Nanobody mutations against F-box/LRR-repeat protein 7

Target, arthropod F-box/LRR-repeat protein 7 (possibly one domain): MSISDCILVTDFGIYELAKLGSNLRYLSVAKCDQISDAGIKQIARHCYKLRYLNVRGCEAVSDHSMELLARSCSRLRALDIGKCDVTDSGLRLLSEHCPNLKKLSVKSCDLITDQGIQSIAFYCRGLQQLNIQDCNITLDGYRTVKKFCKRCIIEHTNPGFY

Starting nanobody: QVQLQESGGGLVQAGGSLRLSCATSTHISSFKLMAWFRQAPGKEREFVAVLIVDFDETDYANSVKNRFTISRDNAKNTVYLQMNSLKPEDTAVYYCAATRLGISIDTVGAYANWGQGTQVTVSS

The predicted pose of the binder on its target:
């Protein structure tokens, strides 16, 4: 059993975990449908050394969370916000403040377009892996990532991206 | 019930190398973290290296960085610790640990599953 699949994990549970404070480097709460921007606020307030965050499937996590992480968790190296309610605006703000990002998944984020991905490519030049499966990303977005993040492996479901 | 079994420990001269193995009874992908800890006589168990499974990332204690490498073979359900440039200070019992919890990489209490340990002794 993982905390990522636990329906009982809530924003209050995250608040208690955030009290472990500045030493927390990894948190996965994927598919926890009771996690929202409020839980991310507590993480951002306390866990500034956070390097790895998985919130895939937490559909109440939005651009507000991206703002909170950008302001407080600039050490992020890997982030999975798949199926979250994040748009190009949230991605841009995140990318501007988390330049050390090496791995990003935005799988199934319907509100992210080439513009958000272009912001990631421009600011996060060390990006090594990008998951854009089931997104509204075109060949232009794909090519921009390859231009600025030359070693980046792009995970996608579109066979026409060659 | 998850079982972890370490092997590969032994005696080695300073400057030498060893590779530890940790075989698990389940697929590595069922865990969030798999890690190596070590315990020298009279000391607390300390973090050495971690495989962060969902991101396919690794991280290391400062004392072993650039000398030790954690890796895996998914087909064999096995995690490895390659230890190069060994020092007498690396002498310890090395433990493999795994957890399905996504909380902390370097905290003993975050790991629910532990091996029995394998002794590594580095002589001068």
């Amino acid at each position: 059993m993982s905390i990522s699949d636990c329906i009982l994990v809530t924003d209050f549970g995250i608040y208690e975990l955030a009290k472990l404070g500045s030493n927390l480097r990894y948190l996965s709460v994927a598919k926890c449908d009771q996690i929202s921007d409020a839980g991310i606020k507590q993480i951002a307030r306390h866990c500034y050394k956070l390097r790895y965050l998985n919130v895939r499937g937490c559909e109440a996590v939005s651009d507000h969370s991206m703002e909170l992480l950008a302001r407080s968790c600039s050490r992020l190296r890997a982030l999975d916000i798949g199926k979250c309610d994040v748009t190009d605006s949230g991605l841009r703000l995140l990318s501007e403040h988390c330049p050390n990002l090496k791995k990003l998944s935005v799988k199934s984020c319907d509100l992210i377009t080439d513009q958000g991905i272009q912001s990631i490519a421009f600011y996060c030049r060390g990006l090594q892996q990008l998951n854009i499966q089931d997104c509204n990303i075109t060949l232009d977005g794909y090519r921009t990532v390859k231009k600025f993040c030359k070693r980046c492996i792009i995970e996608h479901t579109n066979p026409g991206f060659y | 019930q998850v079982q972890l079994q370490e092997s590969g420990g032994g005696l080695v001269q300073a400057g030498g190398s060893l590779r530890l193995s940790c075989a698990t009874s389940t697929h590595i992908s069922s865990f969030k973290l798999m890690a190596w800890f070590r315990q020298a006589p009279g000391k607390e168990r300390e973090f050495v290296a971690v495989l962060i499974v969902d991101f396919d990332e690794t991280d290391y204690a400062n004392s072993v960085k650039n000398r030790f490498t954690i890796s895996r073979d998914n087909a064999k359900n096995t995690v490895y610790l390659q230890m190069n440039s060994l020092k007498p200070e690396d002498t310890a019992v090395y433990y493999c640990a795994a957890t399905r919890l996504g909380i902390s990489i370097d905290t003993v209490g975050a790991y629910a599953n532990w091996g029995q340990g394998t002794q590594v002794t580095v002589s001068s």

The site spanned the target's strands, where Tyr26 and Tyr52 offered aromatic surface, and nearby loops carrying basic Arg25, Arg51, Arg77 and Lys103. The binder's CDR2 lay across the strands, while CDR1 and CDR3 reached target Tyr26 and the N-terminal region. All structures were modeled, so every effect on binding is a prediction, not a measurement.

Numbering is sequential along each chain, not by an antibody scheme, and residues below are the binder's unless assigned to the target. Each trial modified the template, the best design so far.

Trial 1 introduced p.Ile52Pro/p.Phe55Tyr/p.Ile103Phe. In CDR2, Ile52 touched both target tyrosines and Phe55 covered a broad patch of strands; in CDR3, Ile103 met target Leu17. Given these mutations, binding was expected to be greatly diminished. No reliable pose emerged, leaving the three effects unresolved.

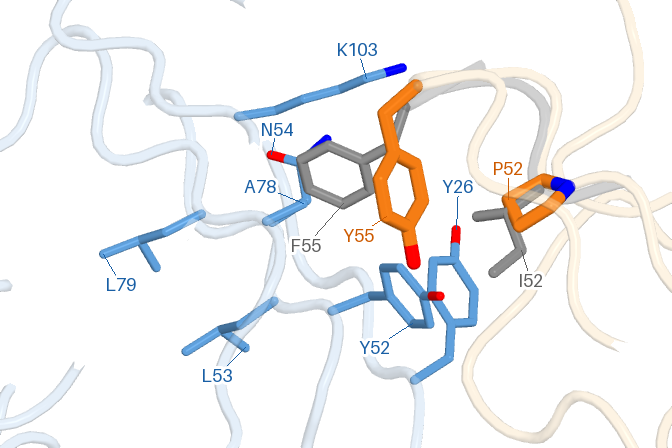
Mutations p.Phe55Tyr/p.Ile52Pro overlaid on the template pose near target Tyr26, Tyr52 and Lys103, with old side chains gray, new ones orange and target residues blue. These views use one predicted model apiece and draw its polar contacts as dashes; a bond that most other predictions lack is treated as absent in the text.

Trial 2 made p.Lys32Asn/p.Arg100Asp. Lys32 in CDR1 hydrogen-bonded to target Ser4, and Arg100 in CDR3 rested against target Ser2. The pair likely disfavored complex formation strongly. The binder could not be placed with confidence; perhaps the shorter side chains no longer reached the target's N-terminus.

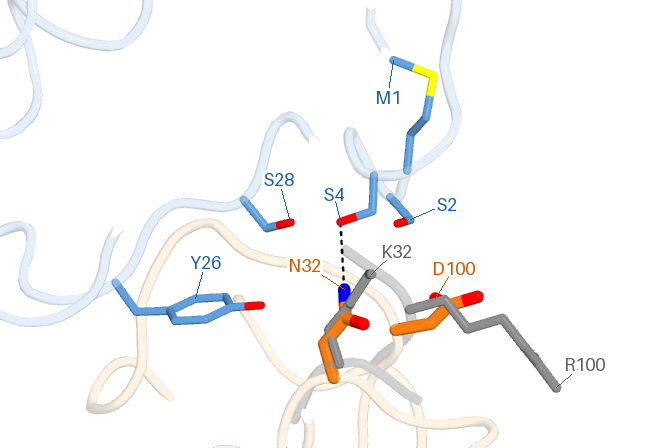
Mutations p.Lys32Asn/p.Arg100Asp beside target Ser2 and Ser4.

Trial 3 tested p.Ile52Thr/p.Thr58Glu in CDR2. Ile52 lay against target Tyr26 and Tyr52, while Thr58 only grazed the latter. The result was noted as weakened predicted affinity. Thr52 retained only target Tyr26, Glu58 stayed peripheral, and Asp54 gained a hydrogen bond to target Ser28. Lost nonpolar packing may have outweighed that gain.

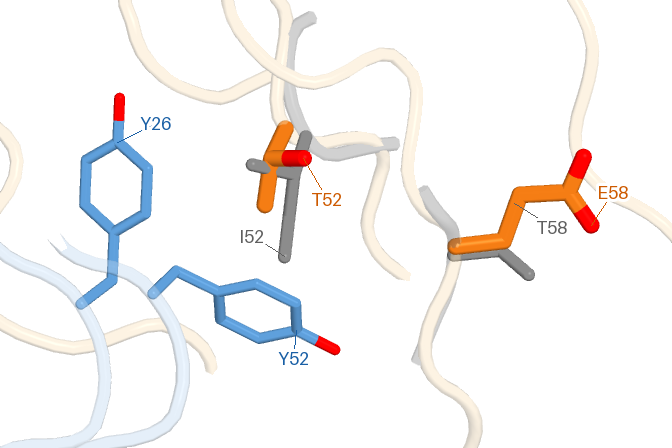
Mutations p.Ile52Thr/p.Thr58Glu with target Tyr26 and Tyr52.

Trial 4 combined p.Leu33Asn/p.Gly102Ser/p.Ile103Met. Leu33 in CDR1 contacted target Tyr26, Gly102 hydrogen-bonded backbone to backbone with target Ser28, and Ile103 touched target Leu17. Placed in the template, the set seemed highly unfavorable to modeled binding. It gave no dependable pose. A side chain at 102 might have disturbed the backbone pairing.

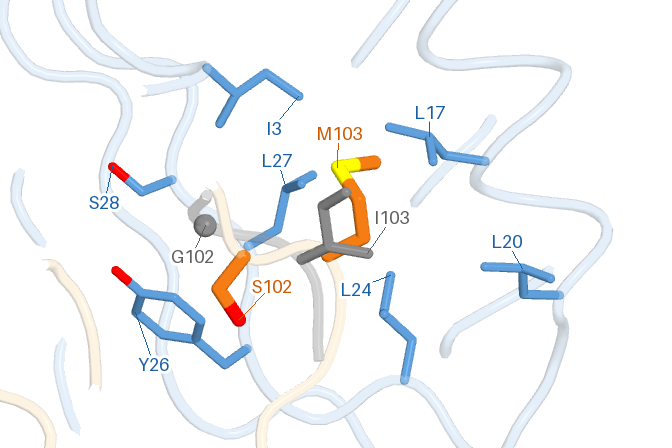
Mutations p.Ile103Met/p.Gly102Ser overlaid on the template pose near target Leu17 and Ser28.

Trial 5 paired p.Ile52Thr/p.Ile103Phe, replacing the isoleucines that met target Tyr26, Tyr52 and Leu17. Per the calculation, this appeared to compromise binding severely. The pose was uncertain. Since Thr52 had accompanied a milder loss in trial 3, the bulky ring at 103 was the likelier culprit.

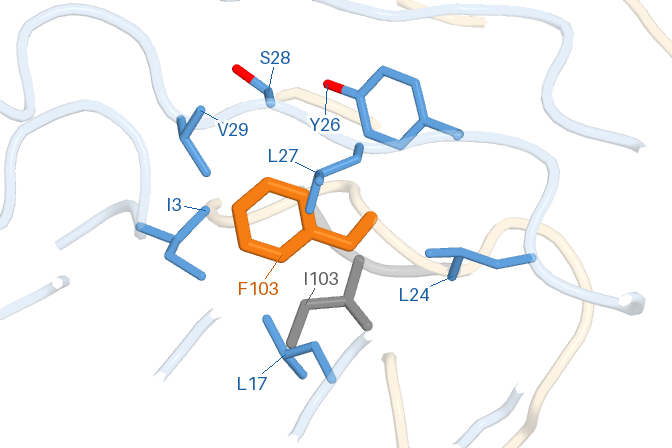
Mutation p.Ile103Phe overlaid on the template pose near target Ile3, Leu17 and Leu27.

Trial 6 applied p.Phe55Leu/p.Asp59Glu. Phe55 reached from target Tyr26 across to Asp80, and Asp59 formed a salt bridge with target Arg51. With the template as baseline, the pair lowered predicted affinity. Leu55 lost target Leu53, Leu79, Asp80 and Lys103. Glu59 added a salt bridge to target Arg77 and a hydrogen bond to target Tyr52, apparently too little to replace the ring's coverage.

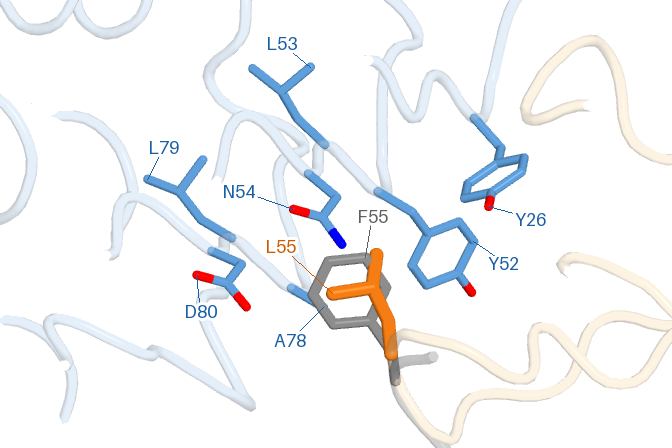
Mutation p.Phe55Leu among target Tyr52, Leu53, Leu79 and Asp80.

Trial 7 introduced p.Lys32His/p.Asp54Gln/p.Arg100Asn. Asp54 in CDR2 hydrogen-bonded to target Tyr26 and Asn54; the basic residues met target Ser4 and Ser2. Given this set, the model expected sharply diminished binding. No trustworthy pose resulted. As in trial 2, disturbed N-terminal contacts may have contributed.

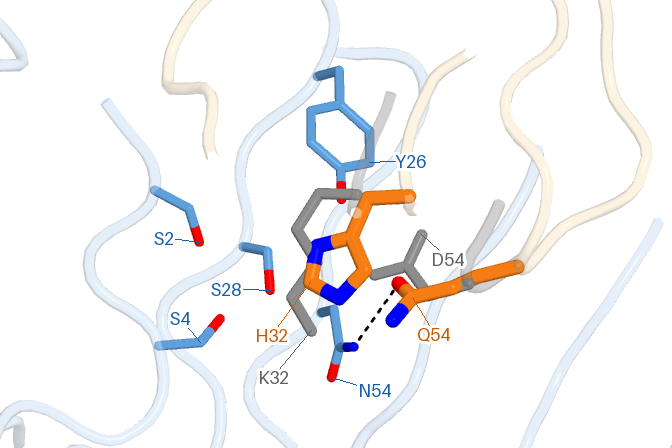
Mutations p.Asp54Gln/p.Lys32His with target Ser4, Tyr26 and Asn54.

Trial 8 made p.Asp54Thr/p.Ile103Trp, changing the carboxylate bonded to target Tyr26 and Asn54 and the side chain against target Leu17. These mutations likely disfavored complex formation heavily. Placement was unreliable; threonine may have lacked reach, or tryptophan room.

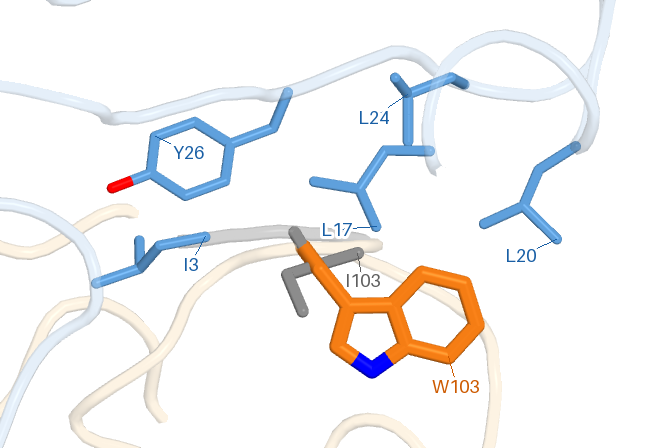
Mutation p.Ile103Trp overlaid on the template pose near target Leu17, Leu20 and Leu24.

Trial 9 tested p.Asp54Pro/p.Phe55Thr, at neighbors that both engaged target Tyr26 and Asn54. Predicted affinity was noted to weaken drastically. No convincing complex emerged, plausibly because CDR2 lost a hydrogen-bonding group and its broadest packing surface together.

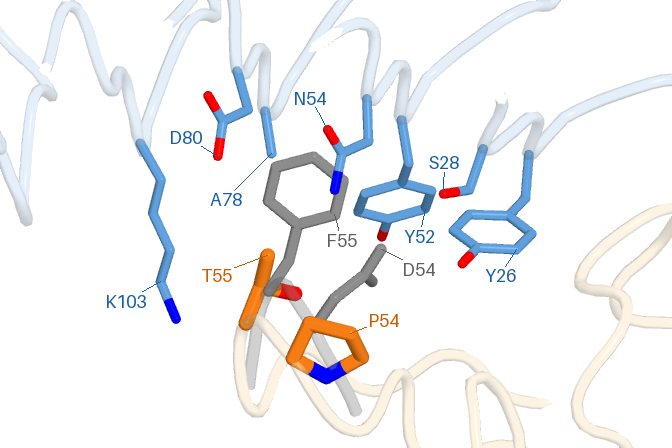
Mutations p.Phe55Thr/p.Asp54Pro overlaid on the template pose near target Tyr26, Tyr52 and Asn54.

Trial 10 combined p.Leu33Ala/p.Ser104Arg. Leu33 leaned on target Tyr26, while Ser104 in CDR3 brushed target Leu24 and Tyr26. In the template, the pair seemed unfavorable to computed binding. Ala33 held no lasting contact, Arg104 merely skimmed target Leu20, and Ile105 lost target Arg25. Thinner packing probably mattered more than a new bond between Asp54 and target Ser28.

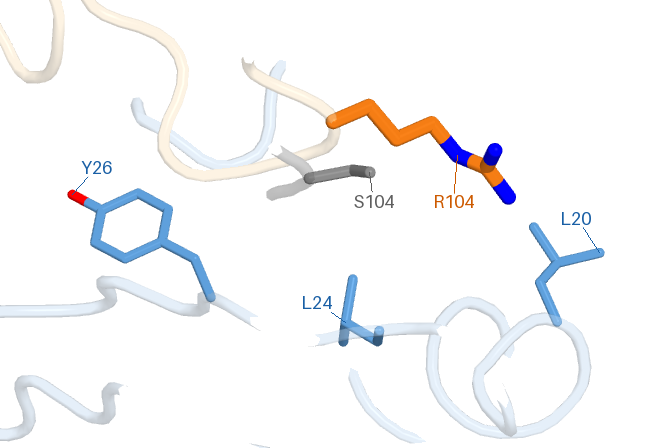
Mutation p.Ser104Arg beside target Leu20, Leu24 and Tyr26.

Trial 11 applied p.Ile103Pro/p.Ile105Val in CDR3, where Ile103 met target Leu17 and Ile105 met target Arg25 and Tyr26. Per the modeling, binding appeared badly compromised. The pose was unresolved. Proline could have distorted the loop, and valine offered less packing surface.

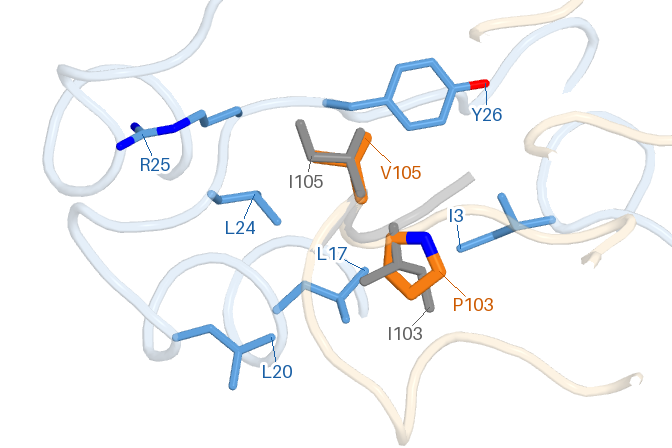
Mutations p.Ile103Pro/p.Ile105Val overlaid on the template pose near target Leu17, Arg25 and Tyr26.

Trial 12 made p.Lys32His/p.Arg100Leu, replacing the partners of target Ser4 and Ser2. Against the template, predicted affinity fell steeply, with no credible pose. All variants changing both basic residues had now fared poorly, though none showed which mattered.

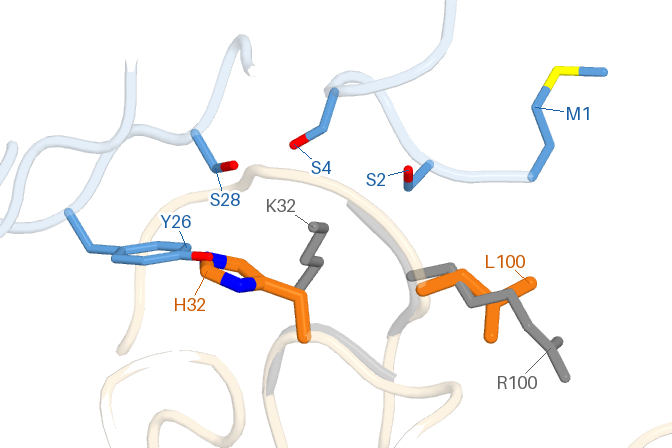
Mutations p.Lys32His/p.Arg100Leu overlaid on the template pose near target Ser2 and Ser4.

Trial 13 introduced p.Leu33Phe/p.Ile103Val at the contacts with target Tyr26 and Leu17, respectively. Given these mutations, much diminished binding was expected. The binder had no settled placement. Both replacements were hydrophobic, suggesting that shape mattered at one or both positions.

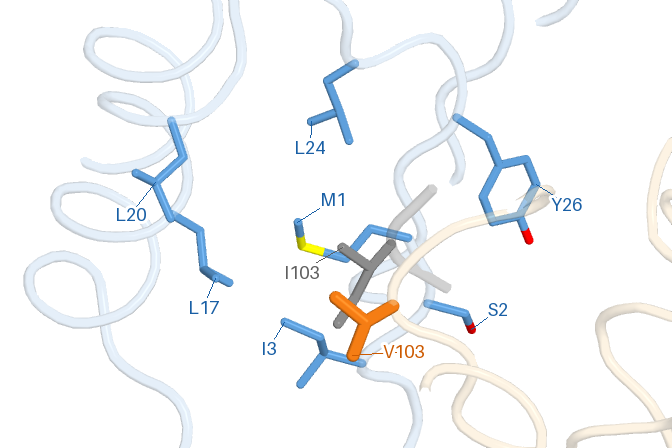
Mutation p.Ile103Val among target Ile3, Leu17 and Leu24.

Trial 14 tested p.Asp54Glu/p.Leu101Ile/p.Ile105Leu. Asp54 bonded to target Tyr26 and Asn54, Leu101 touched target Ile3, and Ile105 lay against target Arg25 and Tyr26. The set likely favored complex formation and became the template. Glu54 kept both hydrogen bonds and added target Ser28, while Leu105 gained packing and Asp59 a hydrogen bond with target Tyr52. Ile101 had no stable contact, and Phe55 lost target Tyr26. The longer carboxylate and rebranched Leu105 may have fitted the strands better, but neither was tested alone.

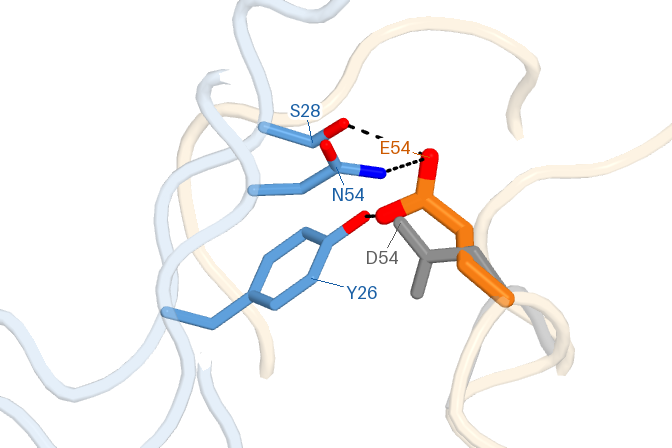
Mutation p.Asp54Glu with target Tyr26, Ser28 and Asn54.

Trial 15 paired p.Thr58Met/p.Ser104Gly. Thr58 scarcely reached target Tyr52, and Ser104 grazed target Leu24 and Tyr26. Improved predicted affinity was noted, and this variant became the template. Met58 remained marginal, whereas Gly104 formed a main-chain hydrogen bond with the backbone of target Tyr26. Lys32 and Phe55 gained packing against that tyrosine, and Ile101 against target Ser4, although Asp59 lost a salt bridge to target Arg25. Glycine's flexibility may have let CDR3 settle along the strand, but a contribution from Met58 could not be excluded.

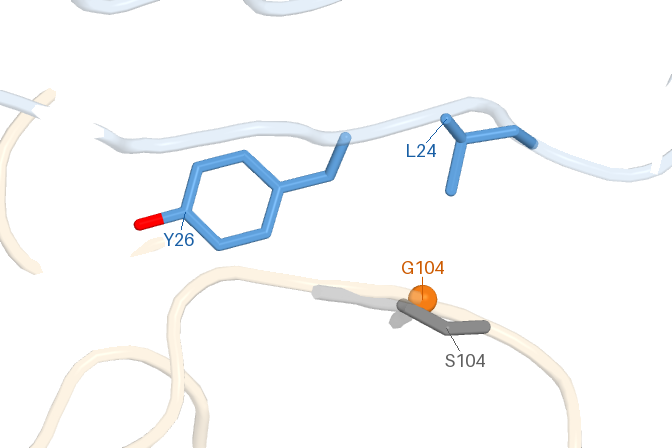
Mutation p.Ser104Gly beside target Leu24 and Tyr26.

Trial 16 combined p.Glu54Thr/p.Gly102Val/p.Asp106His. Glu54 bonded to target Tyr26, Ser28 and Asn54, Gly102 paired with the backbone of target Ser28, and Asp106 in CDR3 formed a salt bridge with target Arg25. In the template, these seemed very unfavorable to modeled binding. No firm pose emerged. Losing the carboxylates or crowding the backbone with valine could each have contributed.

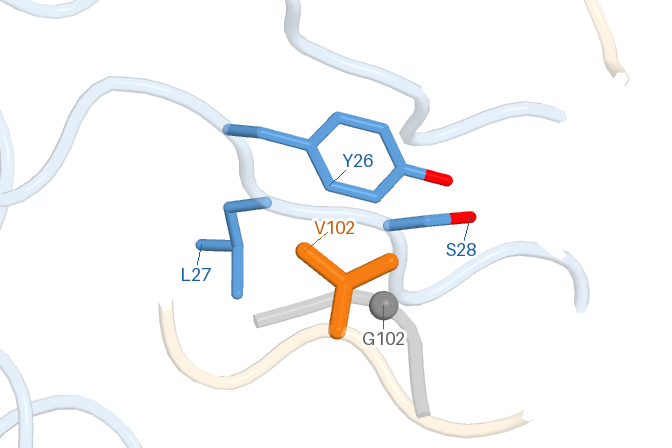
Mutation p.Gly102Val overlaid on the template pose near target Tyr26, Leu27 and Ser28.

Trial 17 applied p.Ile103Thr/p.Asp106Leu. Ile103 now nestled among target Ile3, Leu17 and Leu27, and Asp106 paired with target Arg25. Per the prediction, binding appeared greatly compromised. The pose was doubtful, perhaps because a hydroxyl faced a nonpolar patch while a charge pair disappeared.

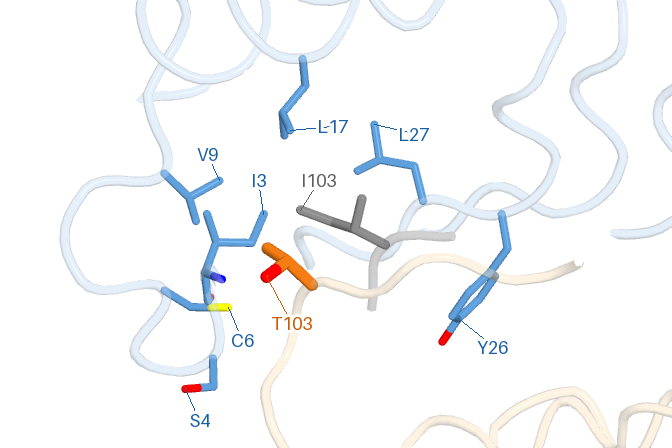
Mutation p.Ile103Thr overlaid on the template pose near target Ile3, Leu17 and Leu27.

Trial 18 made p.Ile101Gly/p.Gly104Ala/p.Leu105Phe. Ile101 touched target Ile3 and Ser4, Gly104 bonded to target Tyr26, and Leu105 covered target Arg25, Tyr26 and Tyr52. Relative to the template, computed affinity dropped sharply. Without a reliable pose, lost packing at 101 and crowding at 104 or 105 remained conjectures.

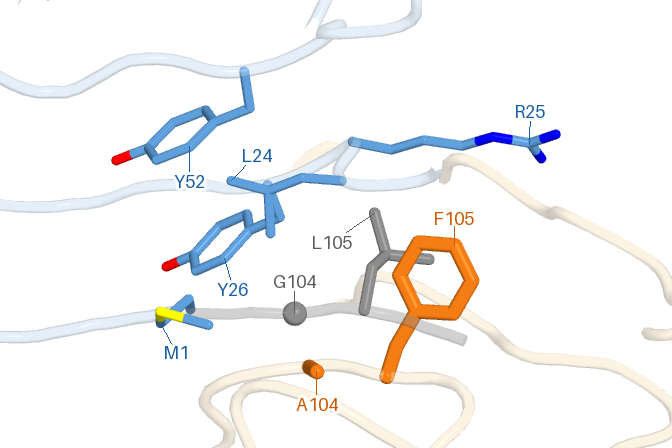
Mutations p.Leu105Phe/p.Gly104Ala with target Arg25, Tyr26 and Tyr52.

The best design came from trial 15 and carried p.Asp54Glu/p.Thr58Met/p.Leu101Ile/p.Ser104Gly/p.Ile105Leu. It was predicted to bind far better than the start, with moderate confidence in its interface.

Final nanobody: QVQLQESGGGLVQAGGSLRLSCATSTHISSFKLMAWFRQAPGKEREFVAVLIVEFDEMDYANSVKNRFTISRDNAKNTVYLQMNSLKPEDTAVYYCAATRIGIGLDTVGAYANWGQGTQVTVSS

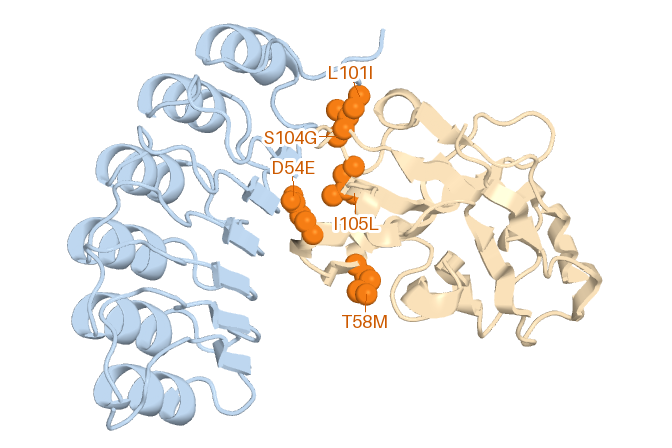
The final complex, with the target pale blue, the binder pale orange and side chains differing from the start as orange spheres.

The predictions favored a binder that surrounded target Tyr26 and Tyr52 with aliphatic side chains at 33, 52 and 105, spread phenylalanine at 55 across the strands, and offered a hydrogen-bonding carboxylate at 54, glutamate in the best design. In CDR3, they favored glycines at 102 and 104 pairing with the target backbone, with Ile103 between them against target Ile3, Leu17 and Leu27. Acidic residues at 57, 59 and 106 complemented the target's basic loops.

The predictions argued against replacing Ile103 or Gly102, shrinking the side chains at 33, 52 or 55, and removing Lys32 and Arg100 together. Because every trial combined mutations, these preferences at individual positions remained inferences.